Designing an antibody against a sulfur carrier protein

The starting design is an antibody Fv modelled against the molybdopterin synthase sulfur carrier subunit from Pseudomonadota, with heavy-chain loops over the target's strands and light-chain loops beside a helix.

Target: MIRILYFASLRERLGSDGETVSDAPGSVAALRAALAARGGDWQQAFAGDQRVLVAVNQEMADDASLLKDGDEVGFFPPVTGG

Starting design: VH: EVQLVESGPGLVQPSQSLSITCTVSGFSMNWVLFHWVRQSPGKGLEWLGVIWFNGSTEYNAAFISRLSITKDNSKSQVFFKMNSLQPNDTAVYYCDREDMAKDGERYWGQGTLVTVSA VL: DVLMTQSPLSLPVSLGDQASISCRSSQTVQDEDGFNYLEWYLQKPGQSPKLLIYKGSDRAYGVPDRFSGSGSGTDFTLKISRVEAEDLGVYYCFQILELPLTFGGGTKLEIK

Computed backbone of the complex, before any changes:
Amino acid sequence: MIRILYFASLRERLGSDGETVSDAPGSVAALRAALAARGGDWQQAFAGDQRVLVAVNQEMADDASLLKDGDEVGFFPPVTGG
Amino acid sequence: EVQLVESGPGLVQPSQSLSITCTVSGFSMNWVLFHWVRQSPGKGLEWLGVIWFNGSTEYNAAFISRLSITKDNSKSQVFFKMNSLQPNDTAVYYCDREDMAKDGERYWGQGTLVTVSA
Amino acid sequence: DVLMTQSPLSLPVSLGDQASISCRSSQTVQDEDGFNYLEWYLQKPGQSPKLLIYKGSDRAYGVPDRFSGSGSGTDFTLKISRVEAEDLGVYYCFQILELPLTFGGGTKLEIK
């Protein structure tokens, strides 16, 4: 299981502050693709050309970053809180 | 409950450095940002900089040459250092905490007055 | 830097009056998705600023519904429907879209 957190305006766009995914994708790229496959606002956020930043366990990450059970993944727009 | 307490020197001589410690209690240090802001009669409220949850910093360009923000998550402390103080740096200095997970949750410390003697 | 201009600088009112405070930014504080990166704070005498409104219009936790924020882009308004004694102090707008983050000059709400 991994825990996802949606931050800042992304939280508003998706109507969700987070979720738990039981089938842990192998990578951030796989997770983005799974989220984008939902369509609608998820597709616009995660499959679009706009950058949604990612951090894994509070460290900045990229699409190649591997995910394992127990990871906490934060997604946020380039402009956050301050 | 959530508390932020700034601890600073009170009085600073011209050209000296200022160090302020913000001690935080009542919440996790995870997924939070800490901002530093000062308030003076001549310049009002001025945003100075921020430290992100991962320790990365962003500074107001007007202060970047003399400002350093660091933290120690294990002590729940955020550190502010500013070099080369002059009398116009006299102000109340605040730390404030922004929770990335909760919109509308922004908590300021009580502030600490720093006076730079003329 | 984004300049935040508040008006009026001083707003004398009687208790129970409606009050309206304006904040104008030198460039948009709204992103491409329509979200307004604009906050309102109240600083009561002897206290630190307290968040009232975020995203231009959303009330922070515990803020009474007599406070309302409106506007978008470059023009924002804070309204107080019925001023109470505990509402006195200085109101600041604050933009959080562009670095450096910048405050307005303040509007002092006071009893006449």

Numbering is sequential along each chain. Antibody residues are marked heavy or light; all others belong to the target. Every structure and binding outcome here is computed, with no measurement behind it.

Heavy Trp31, Phe53 and Met100 cover a largely nonpolar patch that includes Leu5, Phe7, Ala55 and Phe76. Along the helix, salt bridges join heavy Asp103 to Arg11, light Lys55 to Glu12, and light Asp33 to Arg13.

The first round makes heavy N54S in CDR-H2, where the asparagine grazes Gln58, Glu59 and Met60. Which word fits the predicted binding: stronger or weaker? Stronger, and this variant becomes the current lead. The serine only brushes Gln58 and Met60, but neighbouring heavy Phe53 now rests against Met60, perhaps given room by the smaller side chain.

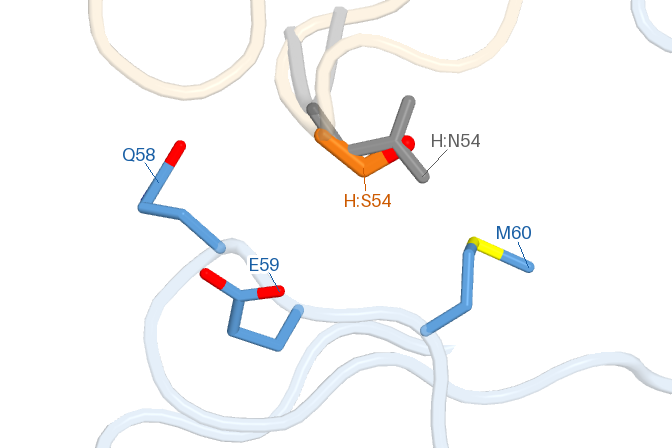
Heavy N54S near Gln58, Glu59 and Met60, with the old side chain gray, the new one orange and target residues blue. Throughout, dashed lines are the polar contacts of just the one model drawn; the description keeps to bonds found in a majority of the models.

Heavy Trp31 in CDR-H1 lies against Leu5, Phe7, Ala55, Gln58, Glu72 and Gly74, while heavy Trp52 in CDR-H2 covers Phe76 and Thr80. What's the verdict on heavy W31S with heavy W52I? Very unfavourable, with far weaker predicted binding. The variant cannot be placed reliably on the target. Losing two broad rings probably removes much of the packing, though their effects are not separated.

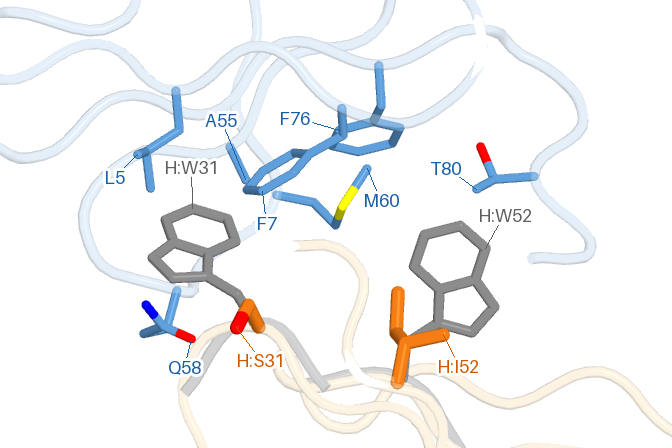
Heavy W31S and W52I, overlaid on the earlier pose, near Phe7, Gln58, Phe76 and Thr80.

Heavy Phe53 contacts Ala55, Gln58, Met60 and Phe76, and light Tyr37 in CDR-L1 skims Ser9 and Val79. How does heavy F53M with light Y37P look for binding? Poor; modelled binding deteriorates sharply. No dependable pose emerges. The lost aromatic surface, a loop distorted by proline, or both could be responsible.

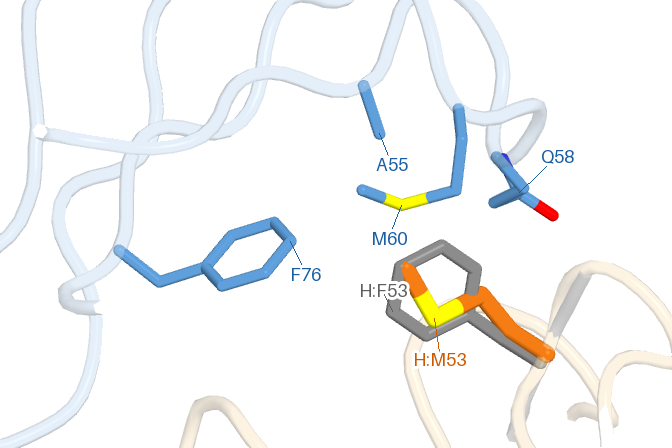
Heavy F53M beside Ala55, Gln58, Met60 and Phe76.

Besides covering the strands, heavy Trp31 hydrogen-bonds to Glu72 and, through a backbone contact, to Gln58. Does heavy W31R gain or lose affinity for the target? It is predicted to lose a great deal, and its placement is uncertain. Arginine could in principle pair with Glu72, but its charge probably suits the nonpolar surroundings poorly.

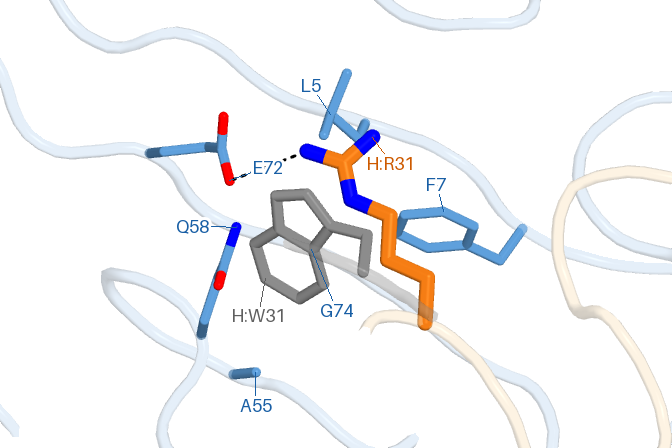
Heavy W31R among Leu5, Phe7, Ala55, Gln58, Glu72 and Gly74.

In CDR-H3, heavy Ala101 makes a backbone hydrogen bond to Arg11, and heavy Asp103 forms a salt bridge with it. Is binding stronger or weaker with heavy A101E and D103K? Stronger in the prediction, so both substitutions join the current lead. The glutamate keeps the backbone bond and adds packing against Phe7, while the lysine gives up the salt bridge and just reaches Gly81 and Gly82. Light Asp31 gains a hydrogen bond to Ser9 and light Phe35 meets Ala8, although heavy Met100 loses its backbone bond to Arg11 and light Lys55 its packing with Glu12. The added contacts may outweigh the losses, but neither substitution can be credited alone.

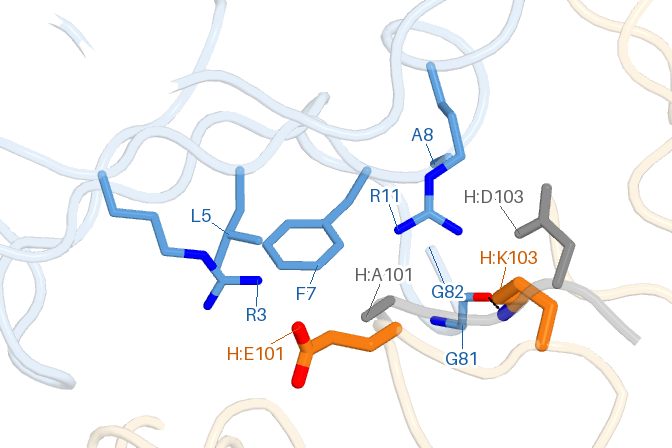
Heavy A101E and D103K with Phe7, Arg11, Gly81 and Gly82.

The next round returns to heavy Trp31, still spread across Leu5, Phe7 and their neighbours. What's the verdict on heavy W31V? Unfavourable, with much weaker computed binding and no trustworthy pose. Being nonpolar is apparently insufficient, since valine has neither the ring's reach nor its hydrogen-bond donor.

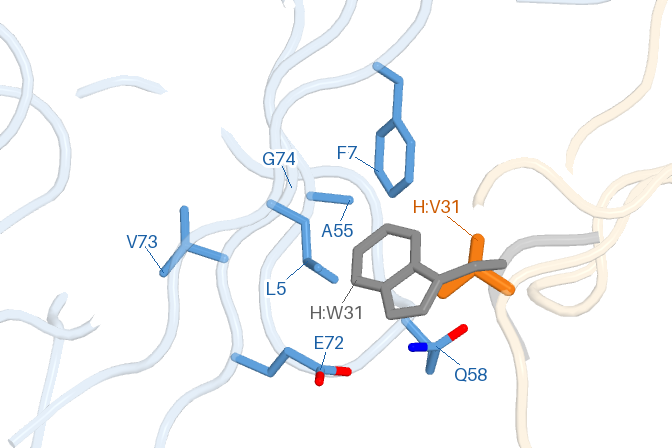
Heavy W31V, overlaid on the earlier pose, near Leu5, Phe7, Ala55, Gln58 and Glu72.

Heavy Phe53 now touches Ala55, Gln58 and Phe76, while heavy Glu98 in CDR-H3 meets Gly81 and hydrogen-bonds to the Gly82 backbone. How do heavy F53L and E98Y look together? Poor; predicted binding falls steeply. The leucine reaches Gln58 and Met60 but misses Ala55 and Phe76, and the tyrosine keeps the Gly82 bond. New hydrogen bonds to Gln58 and Arg11 elsewhere do not compensate. Lost aromatic packing is a plausible cause, though the bulky tyrosine may contribute.

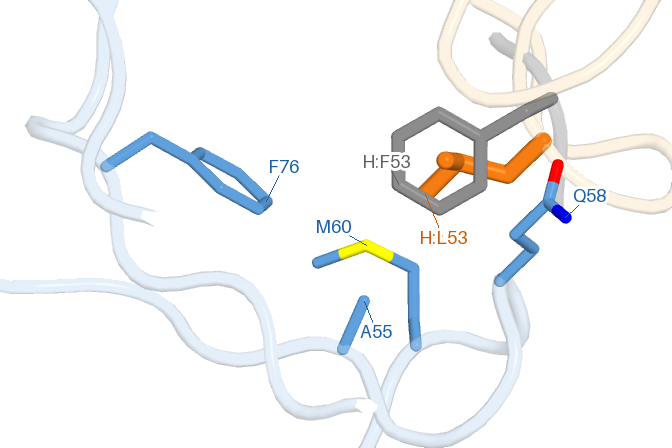
Heavy F53L beside Ala55, Gln58, Met60 and Phe76.

Heavy Glu98 holds the target's terminal glycines, heavy Asp99 has no lasting contact, and light Phe35 in CDR-L1 leans on Ala8, Ser9 and Glu12. Does combining heavy E98D, heavy D99S and light F35H gain or lose affinity? It gains predicted affinity, and all three enter the current lead. The histidine stays against Ser9 and Glu12 and adds a hydrogen bond to Glu12. The aspartate only grazes Gly81, the serine finds no steady partner, and light Asp31 loses its Ser9 bond. A polar ring may suit this helix better, though the heavy-chain changes could also matter.

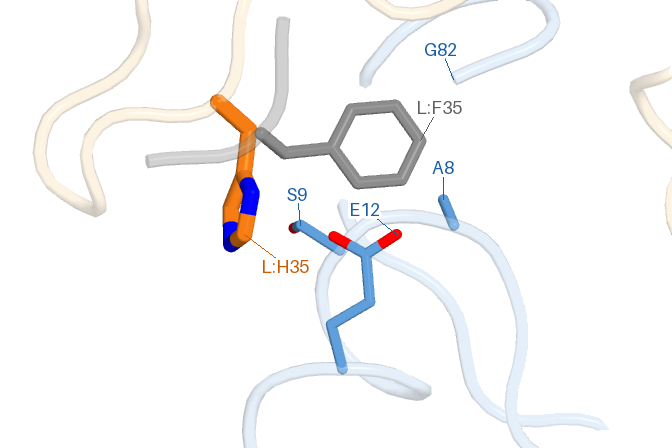
Light F35H with Ala8, Ser9, Glu12 and Gly82.

Light Tyr37 now sits against Val79 and Gly82. Is binding stronger or weaker with light Y37F? Weaker, as modelled. Phenylalanine keeps Val79 but loses Gly82, and heavy Phe53 loses a contact with Met60. The hydroxyl may help seat the target's tail.

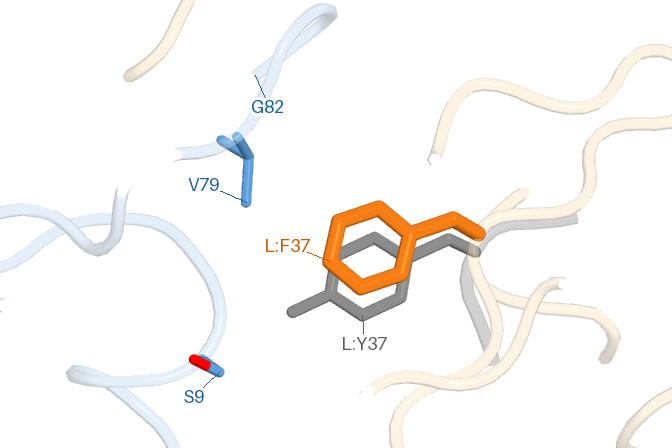
Light Y37F near Ser9, Val79 and Gly82.

In the current lead, heavy Lys103 hydrogen-bonds to the Gly81 backbone, light Glu32 brushes Gln50, and light His35 engages Ser9 and Glu12. What's the verdict on heavy K103D with light E32D and H35I? Unfavourable, with weaker predicted binding. Heavy Asp103 restores the Arg11 salt bridge but lies near the similarly charged Glu12. The isoleucine touches only Ser9, and light Asp32 has no stable contact. Poorer surroundings for Glu12 may explain the decline.

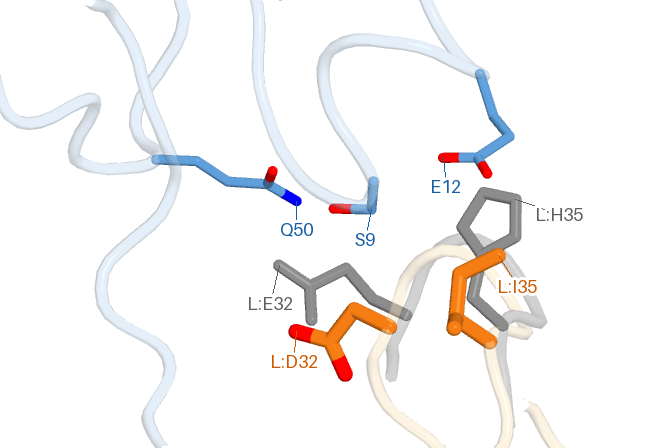
Light H35I and E32D with Ser9, Glu12 and Gln50.

Heavy Glu58 in CDR-H2 hydrogen-bonds to Thr80, and heavy Glu101 contacts Phe7 and Arg11. How do heavy E58D and E101K look for binding? Poor; computed binding deteriorates greatly. The shorter aspartate scarcely reaches Thr80, while the lysine preserves both contacts but brings positive charge toward Arg11. The missing hydrogen bond and the charge reversal could each be costly.

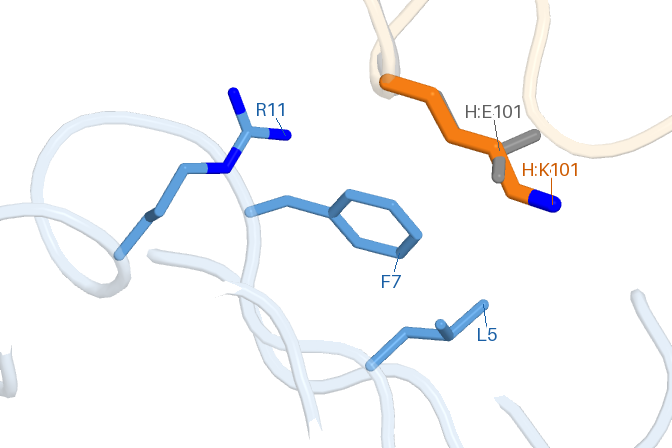
Heavy E101K beside Leu5, Phe7 and Arg11.

Heavy Met29 in CDR-H1 makes no steady contact, light Glu32 skims Gln50, and light His35 bonds to Glu12. Does heavy M29L with light E32D and H35F gain or lose affinity? It loses affinity in the model. Phenylalanine retains packing with Ser9 and Glu12 but cannot make the hydrogen bond. Contacts at the other two positions are unchanged, so that bond is the likeliest explanation, though unproven.

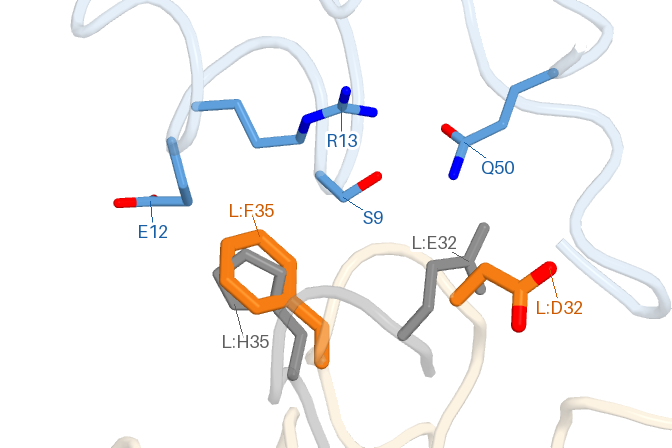
Light H35F and E32D with Ser9, Glu12, Arg13 and Gln50.

Heavy Asn30 in CDR-H1 rests on Gln58. Which word fits binding after heavy N30E: stronger or weaker? Weaker, by a wide predicted margin. The glutamate still meets Gln58 but lies close to Glu72, suggesting charge repulsion.

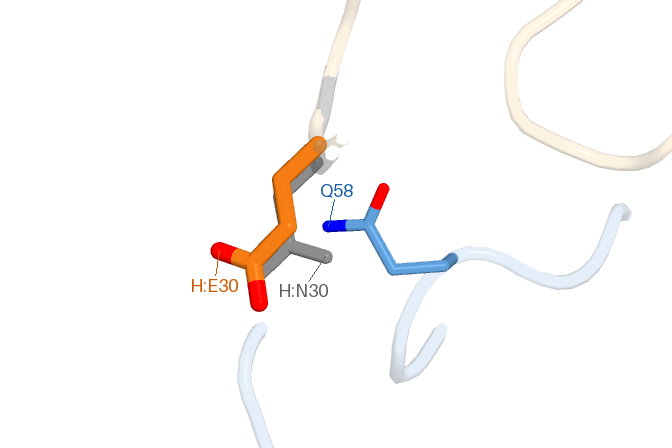
Heavy N30E beside Gln58.

In CDR-L3, light Leu99 presses against Thr80 and light Leu101 just grazes it. What's the verdict on light L99F with L101V? Unfavourable: binding is expected to weaken. The phenylalanine keeps the Thr80 contact, while the valine has no steady partner. Light Asp33 gains a hydrogen bond to Ser9, and heavy Phe53 loses Met60. These mixed shifts do not clearly explain the result.

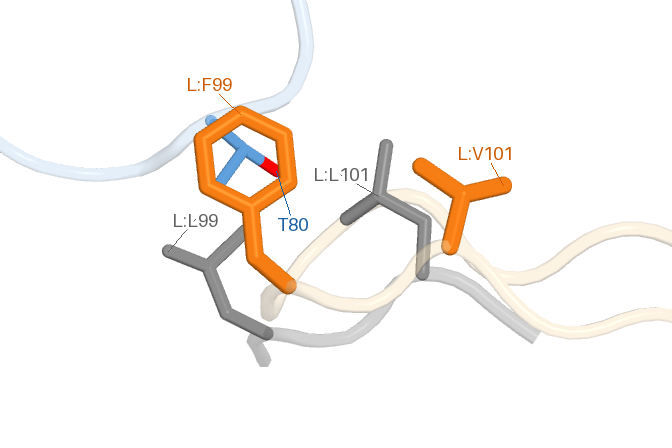
Light L99F and L101V around Thr80.

Heavy Trp31 retains its strand contacts and Glu72 bond in the current lead. How does heavy W31R look in this background? Poor; predicted binding again drops sharply, with no reliable pose. The substitutions adopted since its earlier test apparently cannot make up for the missing ring.

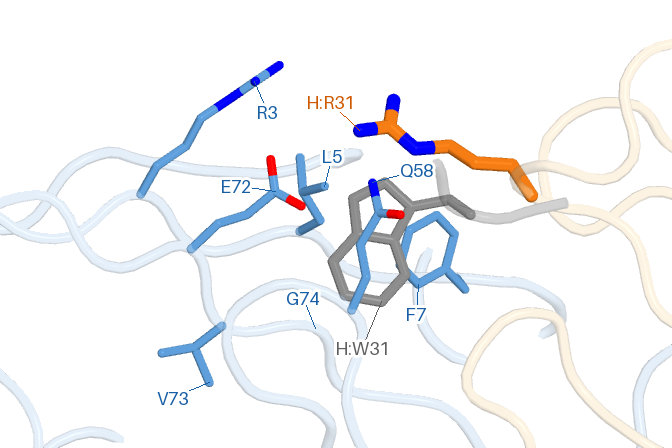
Heavy W31R among Arg3, Leu5, Phe7, Gln58 and Glu72.

The best design overall comes from the eighth round and is predicted to bind far better than the start. It carries heavy N54S, E98D, D99S, A101E and D103K, plus light F35H.

Final design: VH: EVQLVESGPGLVQPSQSLSITCTVSGFSMNWVLFHWVRQSPGKGLEWLGVIWFSGSTEYNAAFISRLSITKDNSKSQVFFKMNSLQPNDTAVYYCDRDSMEKKGERYWGQGTLVTVSA VL: DVLMTQSPLSLPVSLGDQASISCRSSQTVQDEDGHNYLEWYLQKPGQSPKLLIYKGSDRAYGVPDRFSGSGSGTDFTLKISRVEAEDLGVYYCFQILELPLTFGGGTKLEIK

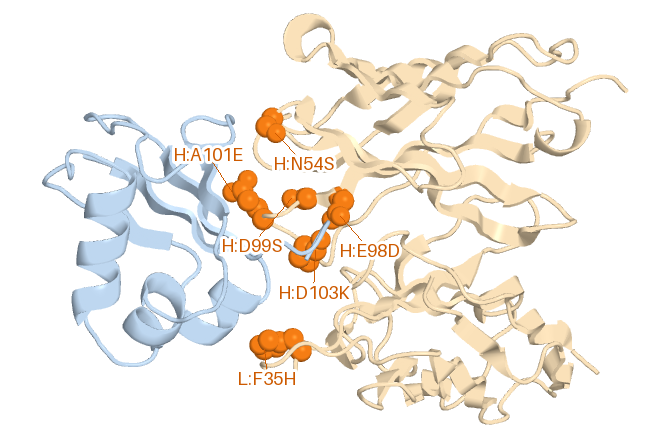
The final complex, with the target pale blue, the binder pale orange and side chains that differ from the start as orange spheres.

For this target, the predictions favour large aromatic side chains over the nonpolar strands. The clearest case is heavy Trp31, supported by heavy Trp52 and Phe53, with heavy Met100 and Glu101 also covering Phe7. At the helix they favour complementary polar partners: light His35 and Lys55 for Glu12, and light Asp33 for Arg13. The tail is held by packing from light Tyr37, Leu97 and Leu99 and by hydrogen bonds from heavy Glu58 and Lys103. A small serine suits heavy position 54.

The predictions argue against small or charged replacements for heavy Trp31, glutamate at heavy position 30 near Glu72, and removing the hydroxyl of light Tyr37. Less directly, because these changes come in combinations, they also disfavour losing the ring at heavy position 53, shortening heavy Glu58, reversing the charge of heavy Glu101, or giving up the hydrogen bond from light His35 to Glu12.